# Substitutions in a minibinder against a VapC family toxin

The target is a type II toxin-antitoxin system VapC family toxin from a Chlorobiales bacterium.

Target sequence: MMLLDTNIFLEILLQQSKEALAKTFINSQKKGSLFLSNYSLDSIGLKLYWTKKMNLLDQFGYDLKAAEISLLTLGTDDLSTLASDLQKWKLDFDDAYQYTLAKKHGLDLVSFDTDFDKTDLKRIEPQ

Starting binder sequence: QEEEEEEEDEEAREAKIDKLRDKIMNNYFFLRRVRAQGDSPAARELIILLRASIARHVKELEELL

Structure prediction before any mutation:
């Protein structure tokens, strides 16, 4: 059971240099074993809107359905833990959100961002 | 060879700029959501931390521009 960081889907949707690695990784996983945070969902939506690529939103929704990727969110009861984790590990806020969510649900993190390696979270990098 | 290295350095700079813009935008979006949830000690602490995060990213961005 793994949480996908935002950069995994940005590589795919924006056809960046690691697109093939990200696609292959997702397609190799058992359906229903992958999660995405609502923070990542919002971040991707804002990126597509800001860059005038909202035409890719349907493709994004299709990709989530096809891989049976479930959404997870931090609630109001998680805000104090998020603040504590941010300061403890000195993560950028975006990374702290993903860290706190992954720890709450006992998930490994799939990410190209090596900054997570300073934490006690297991990071999986697509090959 | 020197032109290739300068082109790669400029691409790395532009990628960092793009990433910083995303972080600032996402932090502002989340800040508005925290403020909309009402007043609590945890929300007030996060607002302070988010504002500090935005300021840090803005300063980094200005140094690259």

All structures and effects described here are predicted, and none rests on measurement.

## The two helices and their nonpolar contacts

The first mutant changes Phe29 to Asp and Arg33 to Tyr in the binder's first helix. The predicted consequence is a large loss of binding against the baseline, which is the starting design. The original Phe29 rests against the target's Asp42 and Leu46, and Arg33 forms a salt bridge with Asp42. The mutant cannot be placed reliably on the target. Together, the substitutions probably confront Asp42 with a like charge while removing its positive partner.

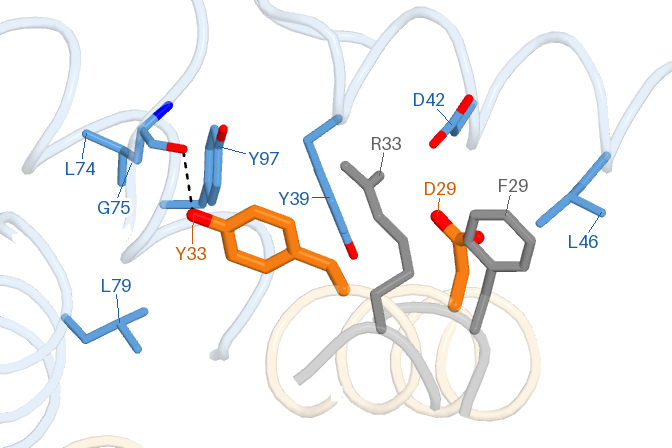
Phe29 to Asp and Arg33 to Tyr near the target's Tyr39, Asp42 and Leu46, with old side chains gray, new ones orange and target residues blue. Only one of the repeated predictions is pictured each time, with dashes for its possible hydrogen bonds; the discussion ignores those that don't recur across predictions.

The mutant combining Gln37 to Met, in the binder's loop, with Leu46 to Gln, in its second helix, is modelled as a much weaker binder. Gln37 originally touches the target's Thr76, while Leu46 lies against its Leu79, Leu82, Ala83 and Phe93. No dependable complex emerges. A polar amide in that oily patch is the likelier cause, although neither substitution is tested alone.

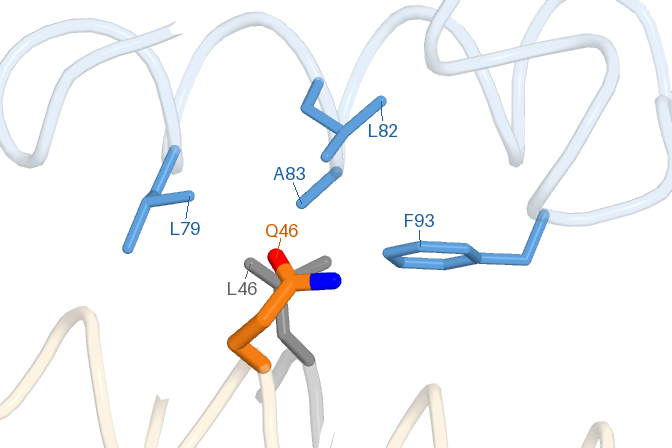
Leu46 to Gln, with the target's Leu79, Leu82, Ala83 and Phe93.

After Leu50 to Gln in the second helix, the binder is expected to bind far less tightly. Leucine covers the target's Phe93, and with glutamine the binder's position becomes uncertain. The aromatic ring apparently needs a nonpolar neighbor.

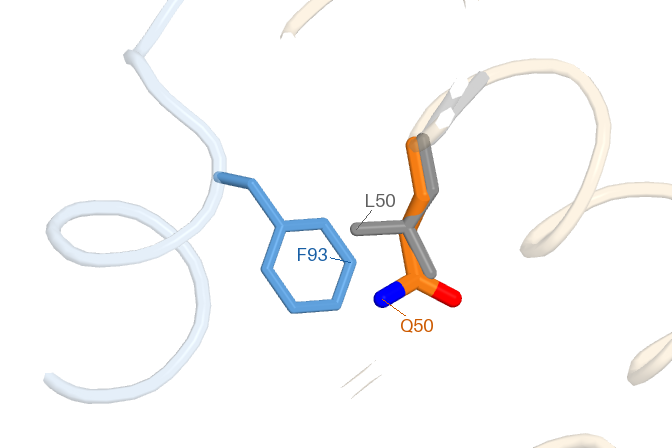
Leu50 to Gln beside the target's Phe93.

Arg35 to Gln, late in the first helix, brings a predicted gain in binding. Neither side chain makes a lasting contact with the target, so the contacts do not explain the result. This mutant becomes the baseline.

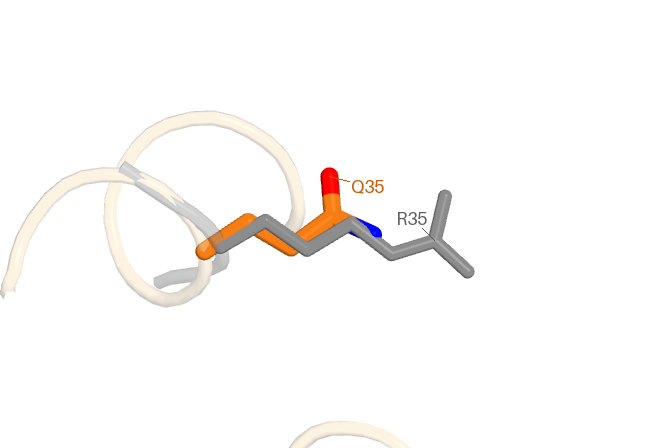
Arg35 to Gln, with no target residue near enough to be drawn.

## The acidic residues and Tyr39 of the target

Modelled with the target, the Ser53 to Asp mutant seems a weaker binder. Serine, in the second helix, only grazes the target's Phe93. Aspartate lies against that residue and hydrogen bonds to its backbone, while the binder's Lys23 and His57 gain contacts with the target's Asp94 and Asp92, respectively. However, the new carboxylate sits close to Asp92, and repulsion plausibly outweighs these additions.

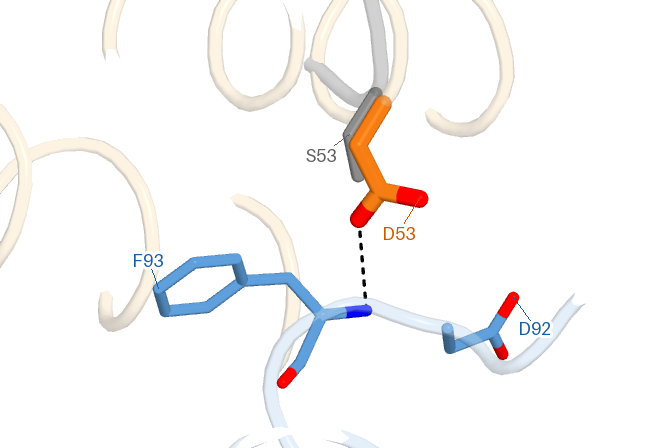
Ser53 to Asp, with the target's Asp92 and Phe93.

Following Arg33 to Lys in the first helix, the binder is predicted to bind more tightly. Both residues form a salt bridge with the target's Asp42. Lysine preserves the charge pairing, but the contacts do not reveal why it is preferred. The substitution joins the baseline.

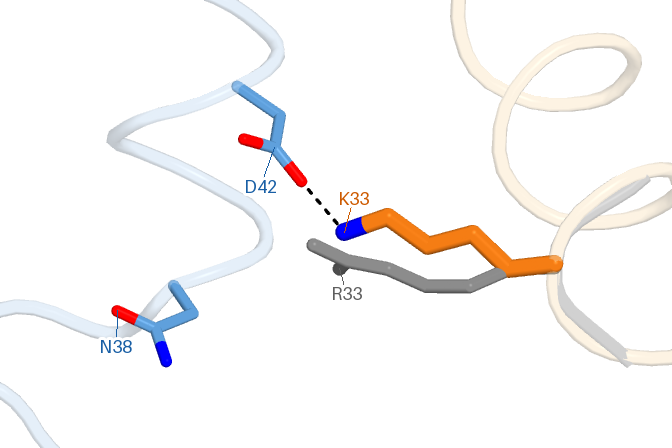
Arg33 to Lys, with the target's Asn38 and Asp42.

Asn27 to Gly, also in the first helix, causes a large computed loss of binding. In this baseline, asparagine hydrogen bonds to the target's Tyr39 and Asp94, and glycine keeps neither bond. The binder's Asn26 also loses its packing against Tyr39. A new salt bridge from the binder's Lys23 to Asp94 apparently cannot compensate in this setting.

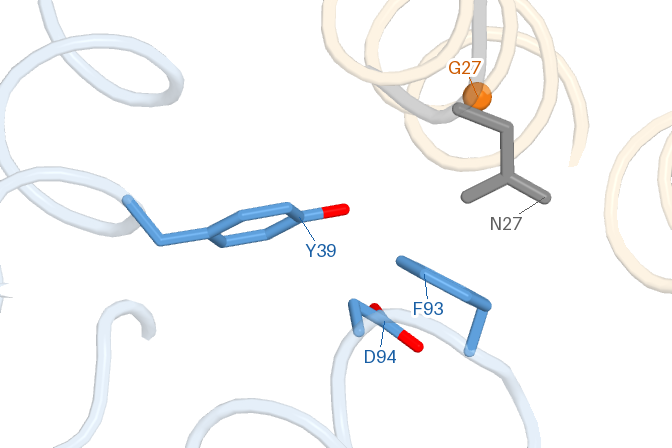
Asn27 to Gly, with the target's Tyr39, Phe93 and Asp94.

The mutant with Asn26 to Ala and Lys33 to Leu, both in the first helix, appears much weaker in the model. Asn26 normally sits against the target's Tyr39 and Ser43, hydrogen bonding to the serine, and Lys33 pairs with its Asp42. Neither replacement side chain can make those polar interactions, and the mutant finds no reliable placement. The effects of the two substitutions cannot be separated.

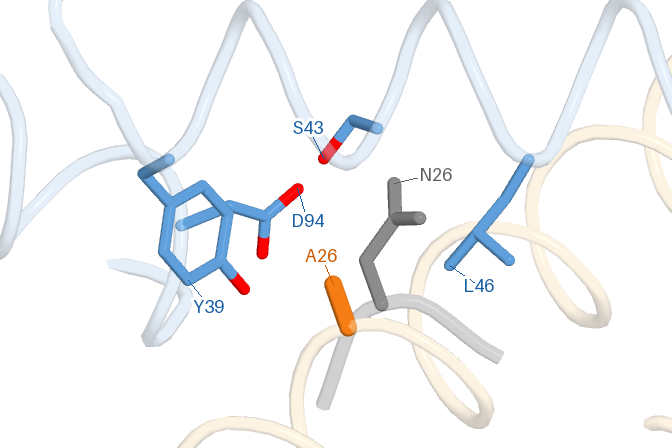
Asn26 to Ala, with the target's Tyr39, Ser43, Leu46 and Asp94.

## The target helix around Ala83 and the neighboring Tyr39 site

With Leu49 to Tyr in the second helix, binding is expected to be far weaker. Leucine lies along the target's Ala83, Leu86 and Gln87. Tyrosine keeps Leu86 but trades the others for Phe93 and a hydrogen bond to the backbone of the target's Leu91. The binder's Asn27 also loses its bond to Tyr39, suggesting that the bulky ring disturbs the wider fit.

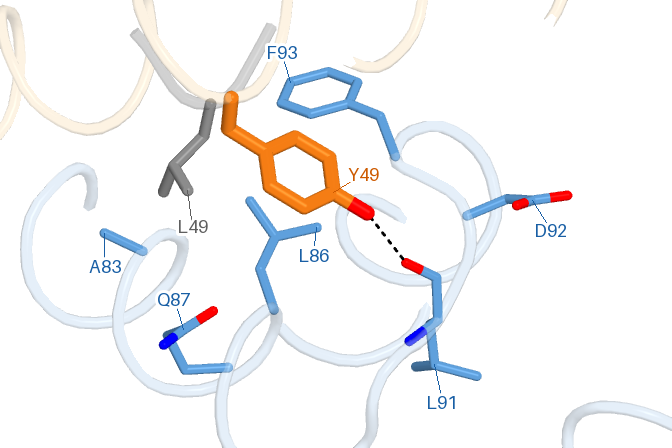
Leu49 to Tyr, with the target's Ala83, Leu86, Gln87, Leu91 and Phe93.

Glu45 to Tyr, one helical turn earlier, produces a large predicted loss. Both side chains touch the target's Ala83, and the binder's Leu46 even gains packing against Phe93. The contacts leave this loss unexplained.

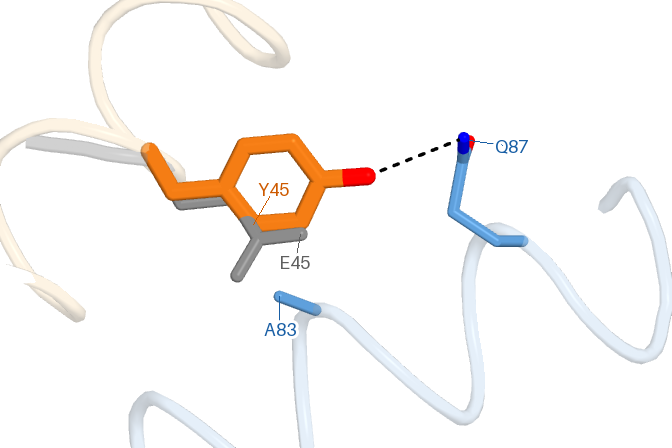
Glu45 to Tyr, with the target's Ala83 and Gln87.

The Asn26 to Gln mutant is modelled as a much weaker binder. Glutamine retains this first-helix position's contacts with the target's Tyr39 and Ser43, including the hydrogen bond to serine, and adds a bond to the Tyr39 backbone. Its extra methylene may be hard to accommodate here. An added hydrogen bond evidently does not guarantee a better design.

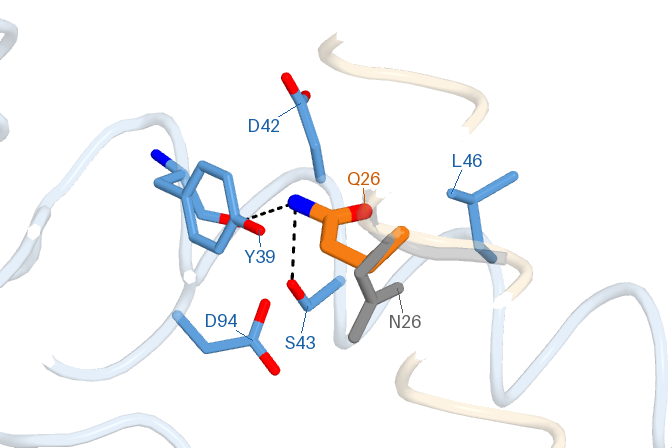
Asn26 to Gln, with the target's Tyr39, Asp42, Ser43 and Asp94.

Following Ala43 to Pro and Leu49 to Ile in the second helix, the binder is predicted to hold the target less tightly. Proline makes fuller contact with the target's Leu79 than alanine does. Isoleucine keeps the target's Ala83 and Gln87 but loses Leu86. Either that lost contact or proline's constraint on the helix could be responsible.

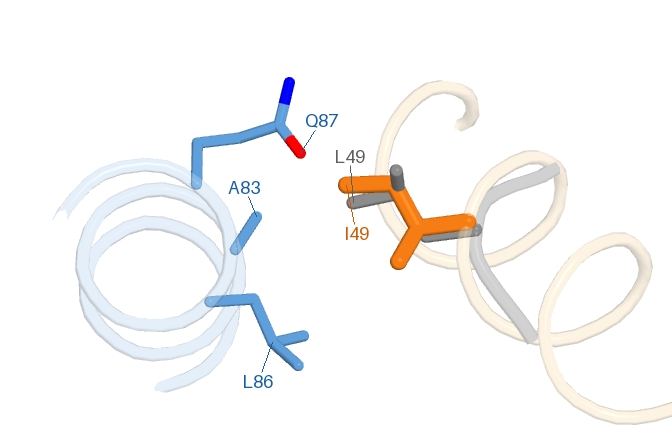
Leu49 to Ile, with the target's Ala83, Leu86 and Gln87.

## The target surface around Asp92 and Phe93

Asn26 to Gly in the first helix, together with Arg56 to Lys in the second, gives a computed gain in binding. Glycine gives up asparagine's side-chain contacts, but the binder now makes backbone hydrogen bonds to the target's Tyr39 from positions 26 and 27. Lys56 forms a salt bridge with the target's Asp92, whereas arginine has no persistent partner.

Elsewhere, the binder's Lys23 gains a salt bridge to Asp94 as Asn27 loses its bond to that target residue, and the binder's Met25 leaves the target's Leu46. Glycine may let the helix settle closer, but the gain cannot be assigned to either substitution alone. Both enter the baseline.

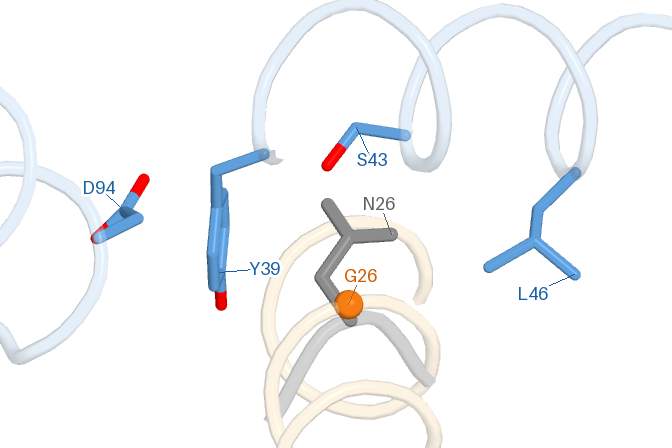
Asn26 to Gly, with the target's Tyr39, Ser43, Leu46 and Asp94.

The mutant carrying Val34 to Leu in the first helix and His57 to Gln in the second seems far weaker when modelled. Leucine reaches the target's Leu79, which valine does not, while both residues at position 57 only brush the target's Asp92. The binder's Lys56 loses its salt bridge to Asp92, which may contribute, and its Phe30 loses contact with the target's Leu82.

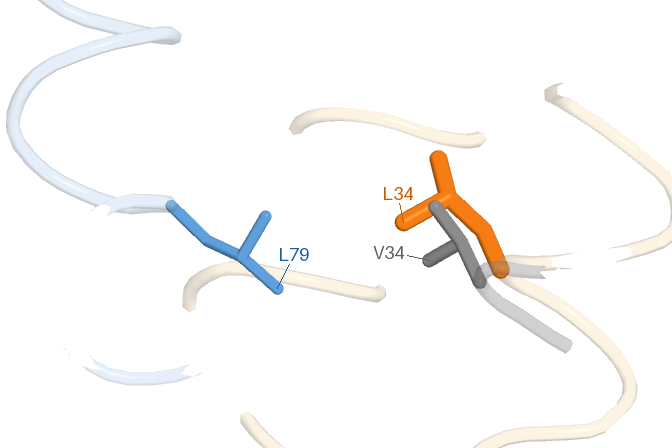
Val34 to Leu beside the target's Leu79.

After Glu5 to Ile in the first helix and Leu46 to Val in the second, binding is expected to tighten. Position 5 has no sustained contact with the target in either form. Valine keeps the target's Leu79 and Phe93 but gives up Leu82 and Ala83, and the binder's Phe30 again leaves Leu82. These reduced contacts do not explain the gain, although they suggest that a smaller nonpolar residue suffices at position 46. Both substitutions are carried forward.

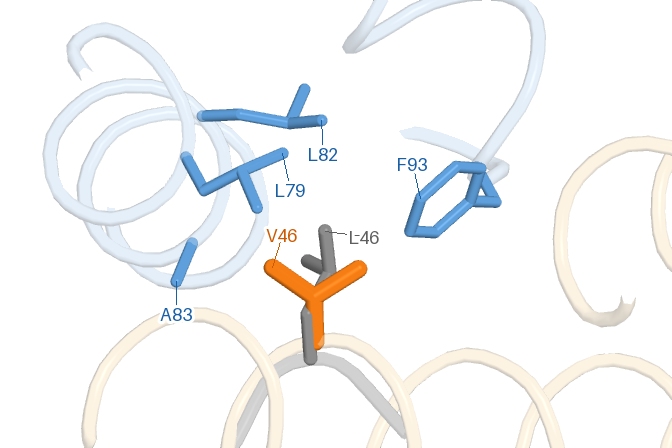
Leu46 to Val, with the target's Leu79, Leu82, Ala83 and Phe93.

His57 to Gln on its own leads to a large predicted loss. In this baseline, histidine rests against the target's Asp92, whereas glutamine only skims Asp92 and Asp94. The binder's Gly26 also loses its backbone bond to the target's Tyr39. The ring may help seat the binder, and its removal could also account for the earlier loss alongside Val34 to Leu.

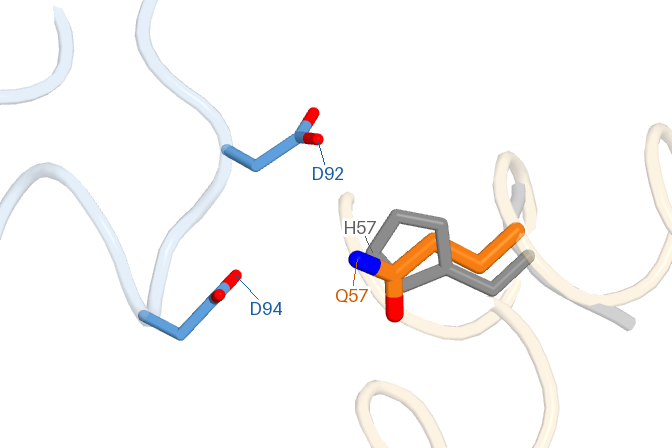
His57 to Gln, with the target's Asp92 and Asp94.

The Ser53 to Asp mutant of the current baseline is modelled as a weaker binder. Aspartate again turns a glancing contact with the target's Phe93 into packing and a backbone hydrogen bond, and again approaches its Asp92. The binder's Gly26 loses its bond to Tyr39 as well. A loss in both backgrounds supports charge repulsion as the explanation.

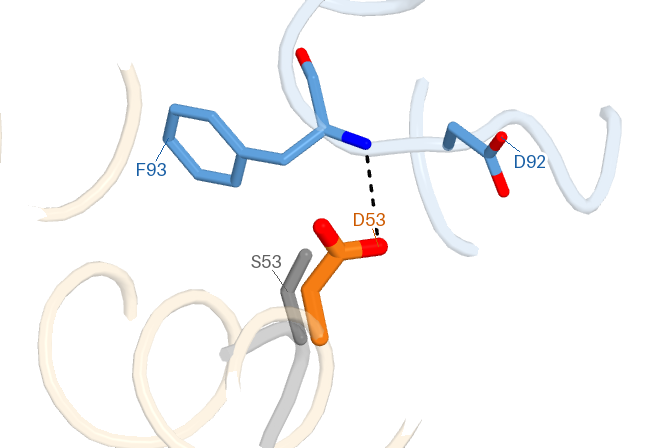
Ser53 to Asp, with the target's Asp92 and Phe93.

Following Asn27 to Gly in this baseline, the binder is predicted to bind about as tightly as before. Asparagine makes backbone and side-chain hydrogen bonds to the target's Tyr39, which glycine scarcely reaches. The contrast with the earlier large loss may arise because the binder's Lys23 has already replaced Asn27 as the partner of the target's Asp94. The baseline keeps asparagine.

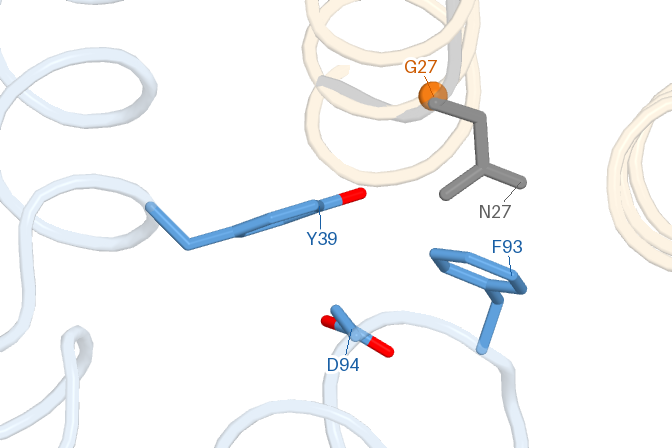
Asn27 to Gly, with the target's Tyr39, Phe93 and Asp94.

## The interface as a whole

The best design carries Glu5 to Ile, Asn26 to Gly, Arg33 to Lys, Arg35 to Gln, Leu46 to Val and Arg56 to Lys. It is predicted to bind far better than the starting design, with a confidently modelled interface.

Final binder sequence: QEEEIEEEDEEAREAKIDKLRDKIMGNYFFLRKVQAQGDSPAAREVIILLRASIAKHVKELEELL

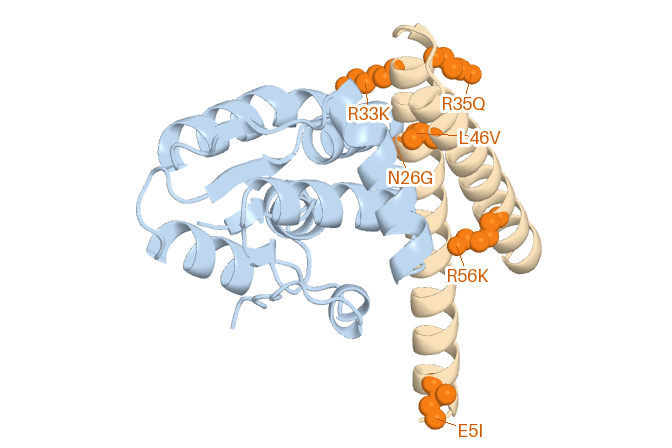
The final complex, with the target pale blue, the binder pale orange and side chains that differ from the start as orange spheres.

The predictions favor nonpolar cover for the target's Phe93 and the nearby helix bearing Leu79, Ala83 and Leu86. The binder's Phe30, Val46, Leu49 and Leu50 supply it, while its Met25 and Phe29 cover the target's Trp50 and Leu46. Leucine is the preferred residue among those tried at positions 49 and 50.

Around this core, the favored design complements the target's charges. The binder's Lys33 pairs with Asp42, its Lys23 with Asp92 and Asp94, and its Lys56 with Asp92, where His57 also rests. The binder's Asp18 and Asp22, never varied, meet the target's Lys47. Beside the target's Tyr39, the models favor glycine at binder position 26, at least in company with Lys56, and Asn27 then appears dispensable.

The predictions argue against aspartate at binder position 53, tyrosine at 45 or 49, and glutamine at 26, 50 or 57. On the weaker evidence of paired substitutions, they also discourage a polar residue at 46, an acid at 29 and removal of the positive charge at 33.